# Fitting a nanobody to a NIPSNAP domain

The site on this NIPSNAP domain-containing protein from Actinomycetota poses a problem of mixed chemistry. Its helices and strands present acidic, basic and hydrophobic side chains close together. A binder must cover greasy surface without stranding charges, which are costly to remove from water unless they find partners.

Target sequence: MAIVQLRRYELVPGTMDDFVAWFPRIVPVRAQYGFEVLFAYADRERNEFTWAVRYDGDLAAYEAQLEVYNASPERAAVFEGQPQRVATMHLALVDPVA

Starting nanobody (VHH, 117 residues): QVQLAESGGGLVQPGGSLRLSCSASGGNKTIYRMGWYRQAPGKQRELVASILEDEFIVTNYADSVKGRFTISRDNVEKRVYLEMNNLKPEDTAVYYCNAESWSLDYWGQGTQVTVSS

Predicted starting complex, target first:
Amino acid sequence: MAIVQLRRYELVPGTMDDFVAWFPRIVPVRAQYGFEVLFAYADRERNEFTWAVRYDGDLAAYEAQLEVYNASPERAAVFEGQPQRVATMHLALVDPVA
Amino acid sequence: QVQLAESGGGLVQPGGSLRLSCSASGGNKTIYRMGWYRQAPGKQRELVASILEDEFIVTNYADSVKGRFTISRDNVEKRVYLEMNNLKPEDTAVYYCNAESWSLDYWGQGTQVTVSS
């Protein structure tokens, strides 16, 4: 059983380059806690950033591990000193089709 | 199940301040957005402020409260606060704590805020 979360952001105007430069620092921390980043794409025309994570487990296991990750010092270190670049978030649990 | 408990409401004079608190307990549900809605007599419930907790902290405010209200979150305690300053009679309403977990919304019972001279 696997959980896939799709994450779609509208960024604060003018922040895409800084966001893209910073974002890869999240990937190894996500992986350390069992979250595989499947893709991450910048849509510069619409100023949107879309990415997805996969977790091997059921929803309860996913939610428990997400709580551990969110409280982790490694995640806190990645976000330390970072300005707010995300204006809107759309989060969904999705089914892979292909 | 997630249970929400509000506190901090009351009667205050115009220009005064209140701090609302809401704690979430129970269940294993991930709560990615918490916030405050309010409902005045004869009006529909409206968003006052929300805070999205995930990779980022994103806050939103109703135009009528910007600069006067501040939402904040205690990540350790799963608690959200609404600091309300320079209160006006039109802020009088029942304030409801809200929490979102995927497709499920959870609501508190509400706390009355009354701003009257």

Every structure here is computed, and every verdict on binding rests on an assessment of those modelled interfaces rather than on measurement. Residues are numbered sequentially along each chain, not by an antibody scheme. Each design is built on, and compared with, the current lead. At first that is the starting nanobody, which has no reliably modelled position on the target.

## CDR2 and its surroundings

Changing the binder from R to M at position 33, in CDR1, and from I to F at position 57, in CDR2, is predicted to diminish binding. The first substitution removes a charge and the second adds aromatic bulk. Neither this design nor its parent docks convincingly, so there are no contacts to explain the decline. The starting sequence remains the lead.

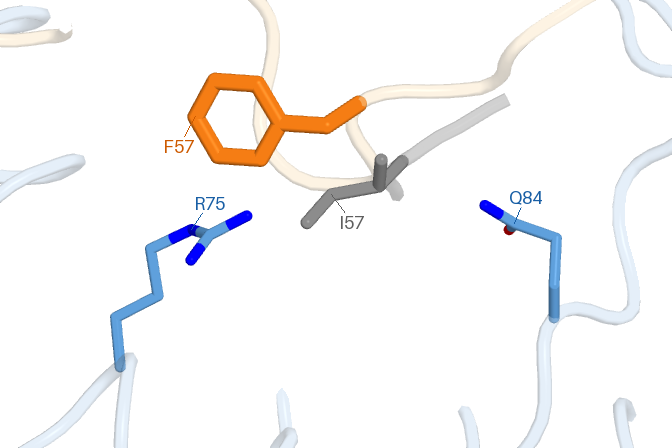
The substitution of I to F at position 57 is shown with target R75 and Q84, with the old side chain in gray, the new one in orange and target residues in blue, as in all close-ups. Each close-up shows one of several predicted models, with close polar atoms joined by dashes; the text goes by what most predictions agree on, which may be fewer bonds.

The next design, F to Y at position 56, is predicted to boost binding and becomes the current lead. A defined complex now appears, with binder Y56 lying against target Y9, F79, Q84, V86 and M89. Tyrosine keeps the ring and adds a hydroxyl, which may suit a hydrophobic patch with a polar rim. No hydrogen bond is modelled for that hydroxyl, however, so the contacts do not fully explain the gain.

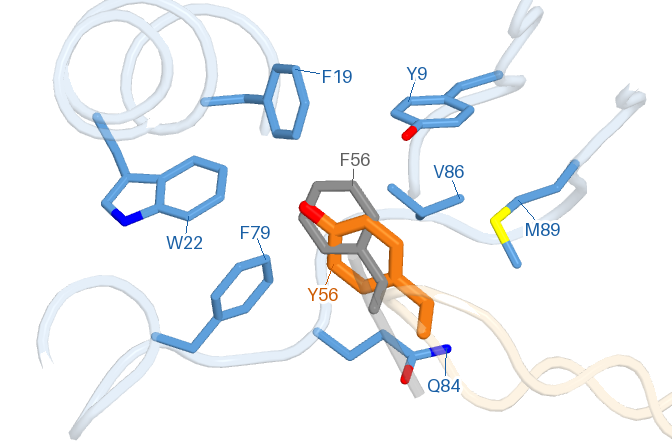
F to Y at position 56 is shown with target Y9, F19, W22, F79, Q84, V86 and M89.

## The target's arginines and the helix facing CDR1

Combining T to I at position 30 with E to L at position 55 is predicted to diminish binding sharply. In the lead, binder T30 rests on target E63. Binder E55 forms salt bridges with target R7, R30 and R75, hydrogen bonds to Y69 and, through backbone, to R75, and touches F79. The new design has no dependable pose. Leucine cannot balance the arginines' charge, which makes it the likelier cause, though the pair does not isolate it.

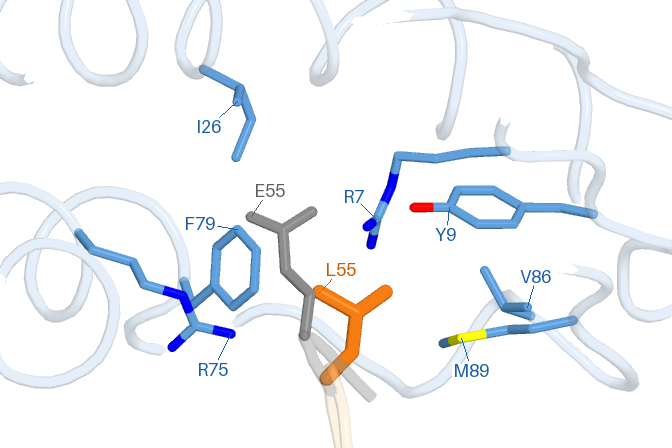
E to L at position 55 is shown with target R7, Y9, I26, R75, F79, V86 and M89.

With N to K at position 28 and E to V at position 55, predicted binding also falls steeply, and the docking becomes uncertain. Binder N28 only grazes target E63 in the lead, whereas E55 holds the whole arginine network. Losing the carboxylate again seems the main cost, although the lysine may contribute. Neither design that replaces E55 with a hydrophobe is carried forward.

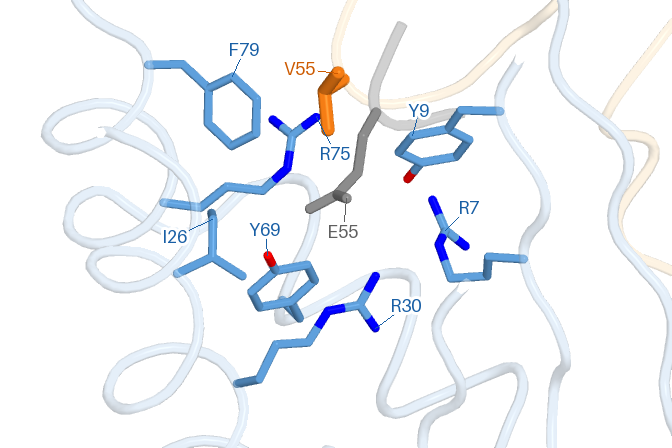
E to V at position 55 is shown with target R7, Y9, I26, R30, Y69, R75 and F79.

A single substitution, E to D at position 55, is predicted to boost binding and gives a new lead. Aspartate keeps all three salt bridges and the contact with target F79, while giving up the hydrogen bond to Y69 and the backbone bond to R75. Elsewhere, binder T30 and S103 gain hydrogen bonds to target E67 and E63, respectively, and binder D54 meets target M89. The same charge on a shorter side chain may let the surrounding loops seat better.

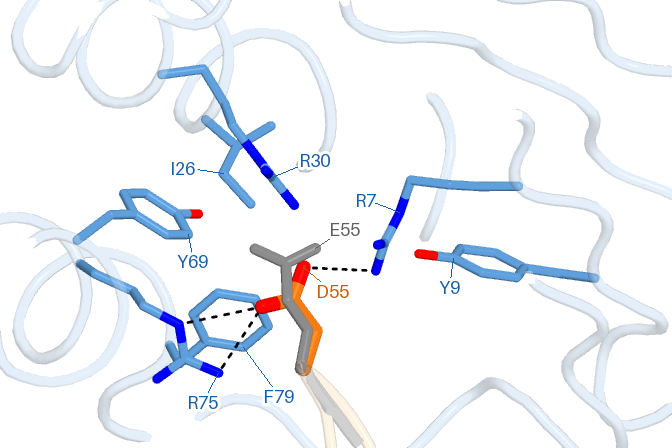
E to D at position 55 is shown with target R7, Y9, I26, R30, Y69, R75 and F79.

Made alone, T to I at position 30 leaves predicted binding about the same. Binder T30 hydrogen bonds to target E67 through side chain and backbone, while isoleucine instead leans on E63. Binder V58 gains contact with target A87, but the salt bridge from binder K29 to target E63 disappears, as do backbone hydrogen bonds made by binder D54 and W102. The gains and losses apparently balance, and the lead keeps threonine.

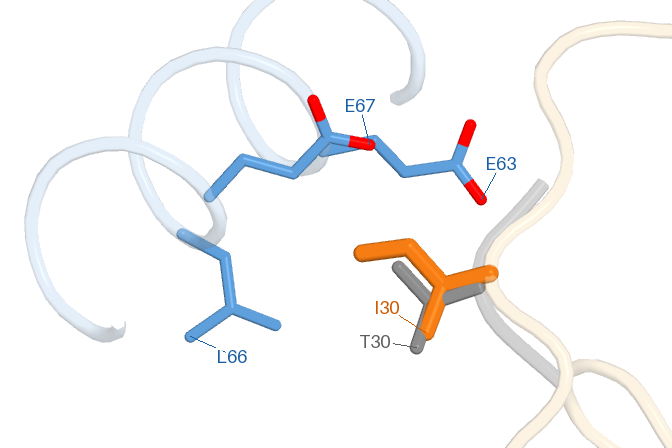
T to I at position 30 is shown with target E63, L66 and E67, with the old binder superimposed on the new pose.

Pairing D to N at position 55 with S to Y at position 103 is predicted to diminish binding greatly. No reliable complex remains, and the design is dropped. Asparagine has nearly the shape of aspartate but lacks the charge needed for salt bridges to the target's arginines. Tyrosine, meanwhile, is much larger than binder S103, which touches target L59 and hydrogen bonds to E63. Lost charge fits the earlier results at position 55, but crowding in CDR3 could also matter.

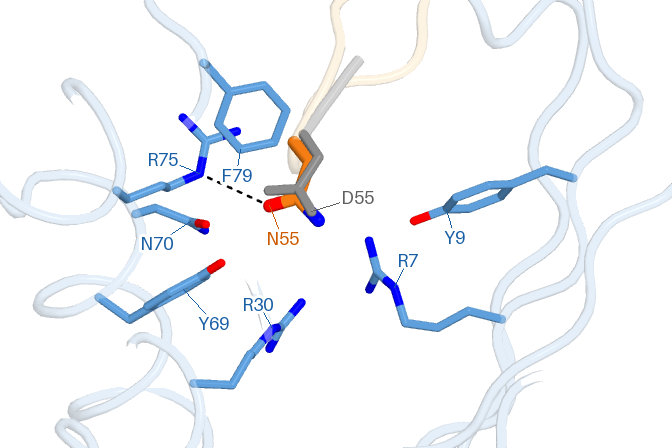
D to N at position 55 is shown with target R7, Y9, R30, Y69, N70, R75 and F79.

## Where the helix meets the strands

Two substitutions, D to M at position 54 and W to F at position 102, are together predicted to boost binding, and both enter the lead. Binder D54 has a salt bridge to target R7, a backbone hydrogen bond to R75, and contacts with M89 and L91. Methionine gives up the polar bonds and lies against R7, L66, M89 and L91, a largely hydrophobic setting that plausibly suits it better.

In CDR3, binder W102 covers target Y62, E63, L91, A92 and L93, with a backbone hydrogen bond to E63. The smaller phenylalanine sits among Q5, L59, Y62, E63, L66 and L93. Binder T30 also shifts from target E67 to E63, and binder K29 loses its salt bridge. The benefit cannot be assigned to either substitution alone.

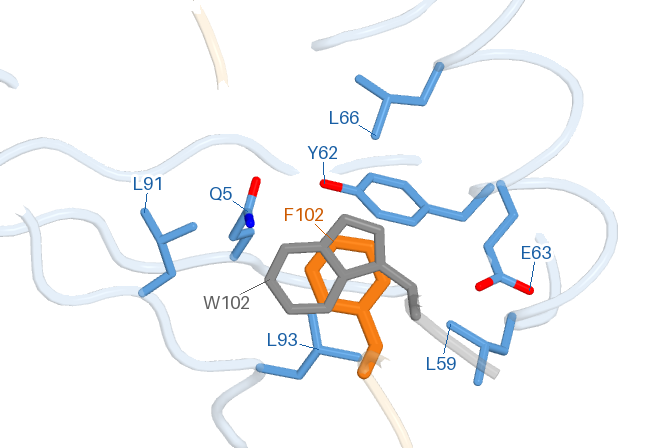
W to F at position 102 is shown with target Q5, L59, Y62, E63, L66, L91 and L93.

In CDR1, T to I at position 30 together with Y to L at position 32 is predicted to boost binding, so this design takes over as lead. Binder I30 retains the backbone hydrogen bond to target E63 and extends its packing from E63 to L66 and E67. Binder Y32 touches target L91, but leucine there makes no lasting contact. Isoleucine was neutral in an earlier background, so the gain may reflect its new surroundings, the removal of the tyrosine, or both.

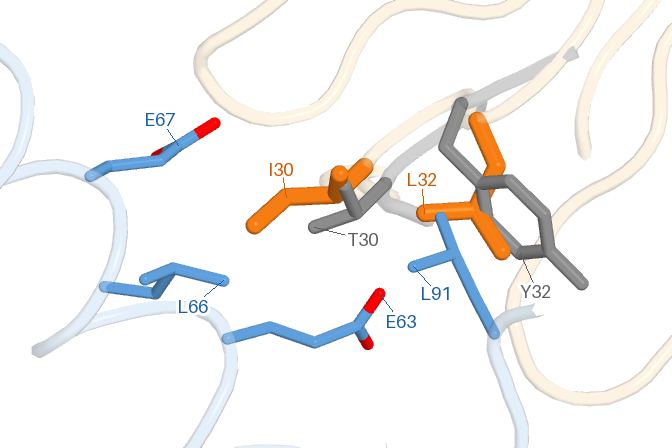
T to I at position 30 and Y to L at position 32 are shown with target E63, L66, E67 and L91.

Going from I to N at position 30 is predicted to diminish binding, and isoleucine stays. Asparagine hydrogen bonds to the backbone of target E63 but loses the packing along E63, L66 and E67. Threonine and isoleucine are both branched near the backbone and offer nonpolar surface, which this stretch of helix appears to favor over an amide.

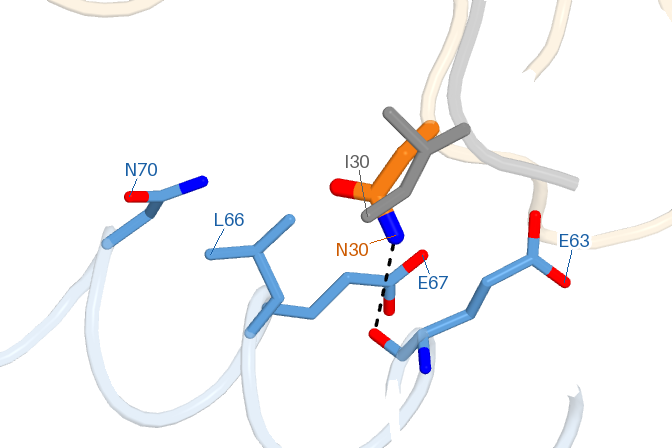
I to N at position 30 is shown with target E63, L66, E67 and N70.

The design with M to K at position 54 and F to V at position 102 is predicted to diminish binding severely. It has no trustworthy pose and is set aside. Lysine would bring positive charge to where binder M54 touches target R7, L66 and L91. Valine is probably too short to span the surface that binder F102 covers, from target L59 to L93. Either could account for the loss.

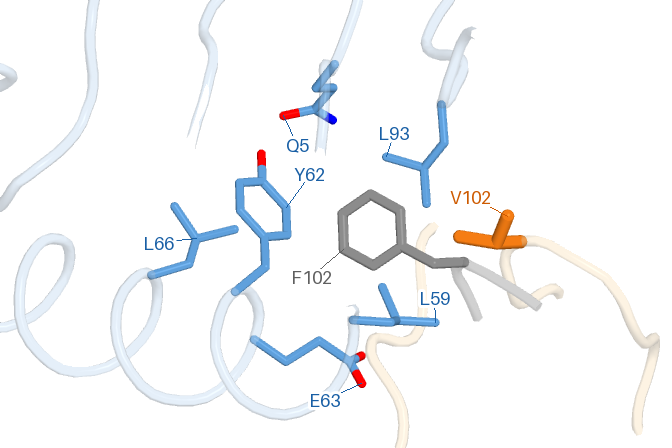
F to V at position 102 is shown with target Q5, L59, Y62, E63, L66 and L93, with the variant superimposed on the earlier design's pose.

## Around the CDR2 contact patch

Introducing Y to W at position 56 and S to G at position 103 makes little difference to predicted binding, so the lead is unchanged. Tryptophan keeps the tyrosine's contacts with target Y9, Q84, V86 and M89, and also reaches F19, W22 and F79. Glycine loses the serine's slight contact with target L59. Binder S101 gains a hydrogen bond to target E63, while binder F102 lets go of Q5 and L66. The patch evidently has room for a larger ring, but any advantage may be offset in CDR3.

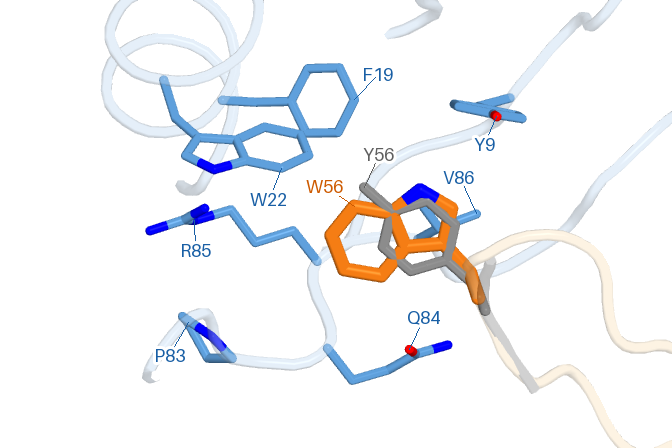
Y to W at position 56 is shown with target Y9, F19, W22, P83, Q84, R85 and V86.

For K to R at position 29 with I to T at position 57, the prediction is a large drop in binding. The pose becomes unreliable and neither substitution is kept. In the lead, binder K29 only brushes target E63, and binder I57 makes a backbone hydrogen bond to target Q84 that threonine could in principle preserve. These contacts do not explain the result, though isoleucine may help shape the loop.

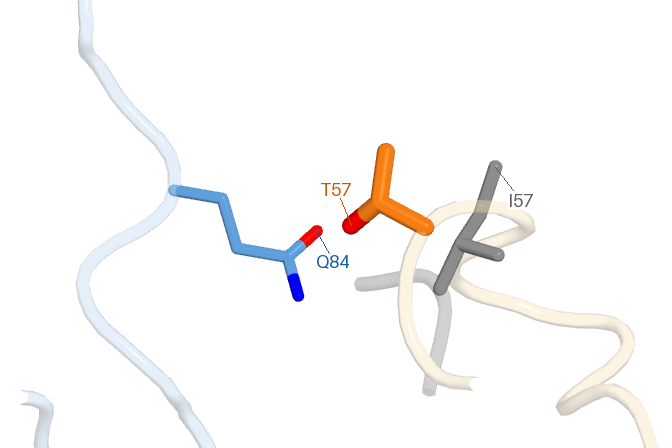
I to T at position 57 is shown with target Q84, with the variant superimposed on the earlier design's pose.

The substitution of D to E at position 55 is predicted to diminish binding strongly, and aspartate is retained. Glutamate still pairs with target R7 and R75 and touches F79, but loses the salt bridge to R30. The neighboring binder M54 also loses target R7 and L66. Glutamate reached all three arginines in an earlier lead, so its extra length seems harder to accommodate in this background. Both direct comparisons favor aspartate.

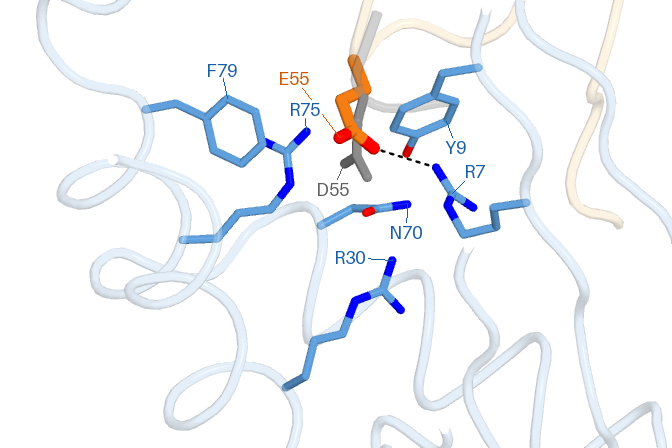
D to E at position 55 is shown with target R7, Y9, R30, N70, R75 and F79.

## CDR1 and CDR3 along the helix

Predicted binding holds roughly steady with N to W at position 28. Binder N28 scarcely meets target E67, whereas tryptophan lies against it and forms a hydrogen bond. Such contacts at the edge of an interface may be too exposed to water to add much. The lead keeps asparagine.

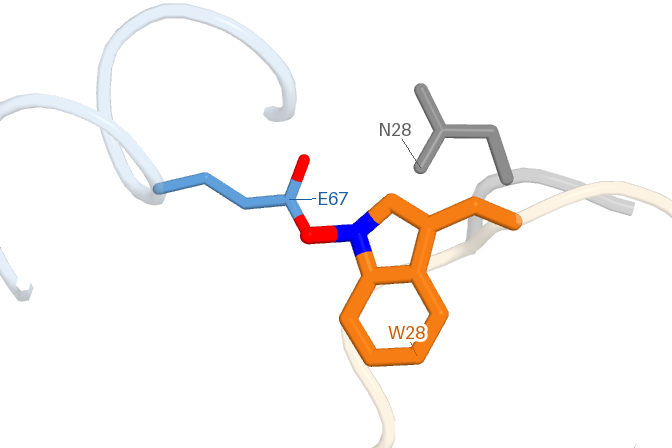
N to W at position 28 is shown with target E67.

Exchanging F to M at position 102 is predicted to leave binding essentially unchanged, and phenylalanine stays. Methionine keeps target L59, Y62 and L93 but no longer reaches Q5, E63 or L66. This suggests that a sizeable hydrophobic side chain on the retained residues is enough, and that a ring is optional.

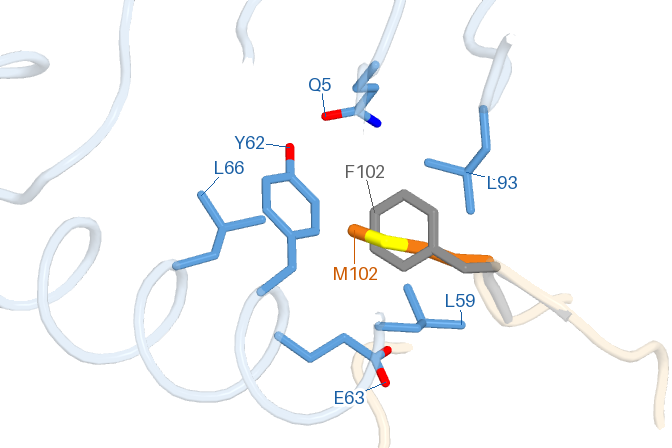
F to M at position 102 is shown with target Q5, L59, Y62, E63, L66 and L93.

## The interface as a whole

The best design overall is the lead formed when I30 and L32 enter the binder together. It also carries M54, D55, Y56 and F102. It is predicted to bind far better than the starting nanobody, and its interface is modelled with confidence.

Final sequence: QVQLAESGGGLVQPGGSLRLSCSASGGNKIILRMGWYRQAPGKQRELVASILEMDYIVTNYADSVKGRFTISRDNVEKRVYLEMNNLKPEDTAVYYCNAESFSLDYWGQGTQVTVSS

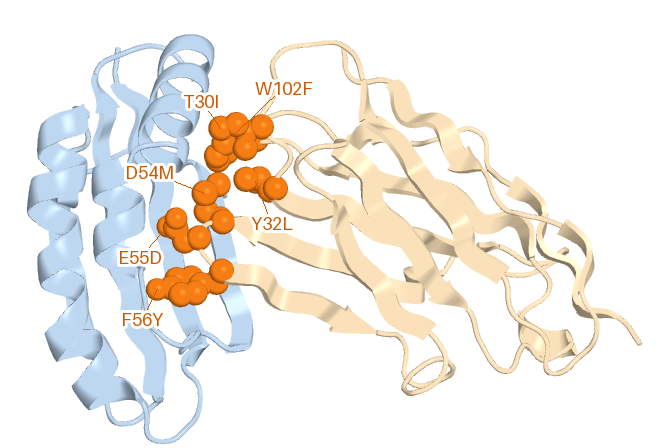
The whole final complex is shown with the target in pale blue, the binder in pale orange and the side chains that differ from the start as orange spheres.

The predictions favor an interface centered on CDR2, with a short acidic side chain at binder position 55 facing target R7, R30 and R75. Beside it, they favor tyrosine at position 56 against target Y9, Q84, V86 and M89; tryptophan is tolerated in the one pairing tried. Methionine at position 54 fits against target R7, L66 and L91, although its benefit is never isolated. Binder L52 and V58 cover the target strand around M89, and the backbone of binder I57 bonds to target Q84.

Along the helix, the models favor a branched, nonpolar side chain at binder position 30, accompanied here by leucine at 32. Position 102 suits a substantial hydrophobe, phenylalanine or methionine, against target L59, Y62 and L93.

The predictions argue most directly against glutamate at binder position 55 and asparagine at 30. Evidence from paired substitutions also cautions against a neutral residue at 55, lysine at 54, valine at 102 and replacing isoleucine at 57. Extra contacts alone, as with tryptophan at position 28, need not improve predicted binding.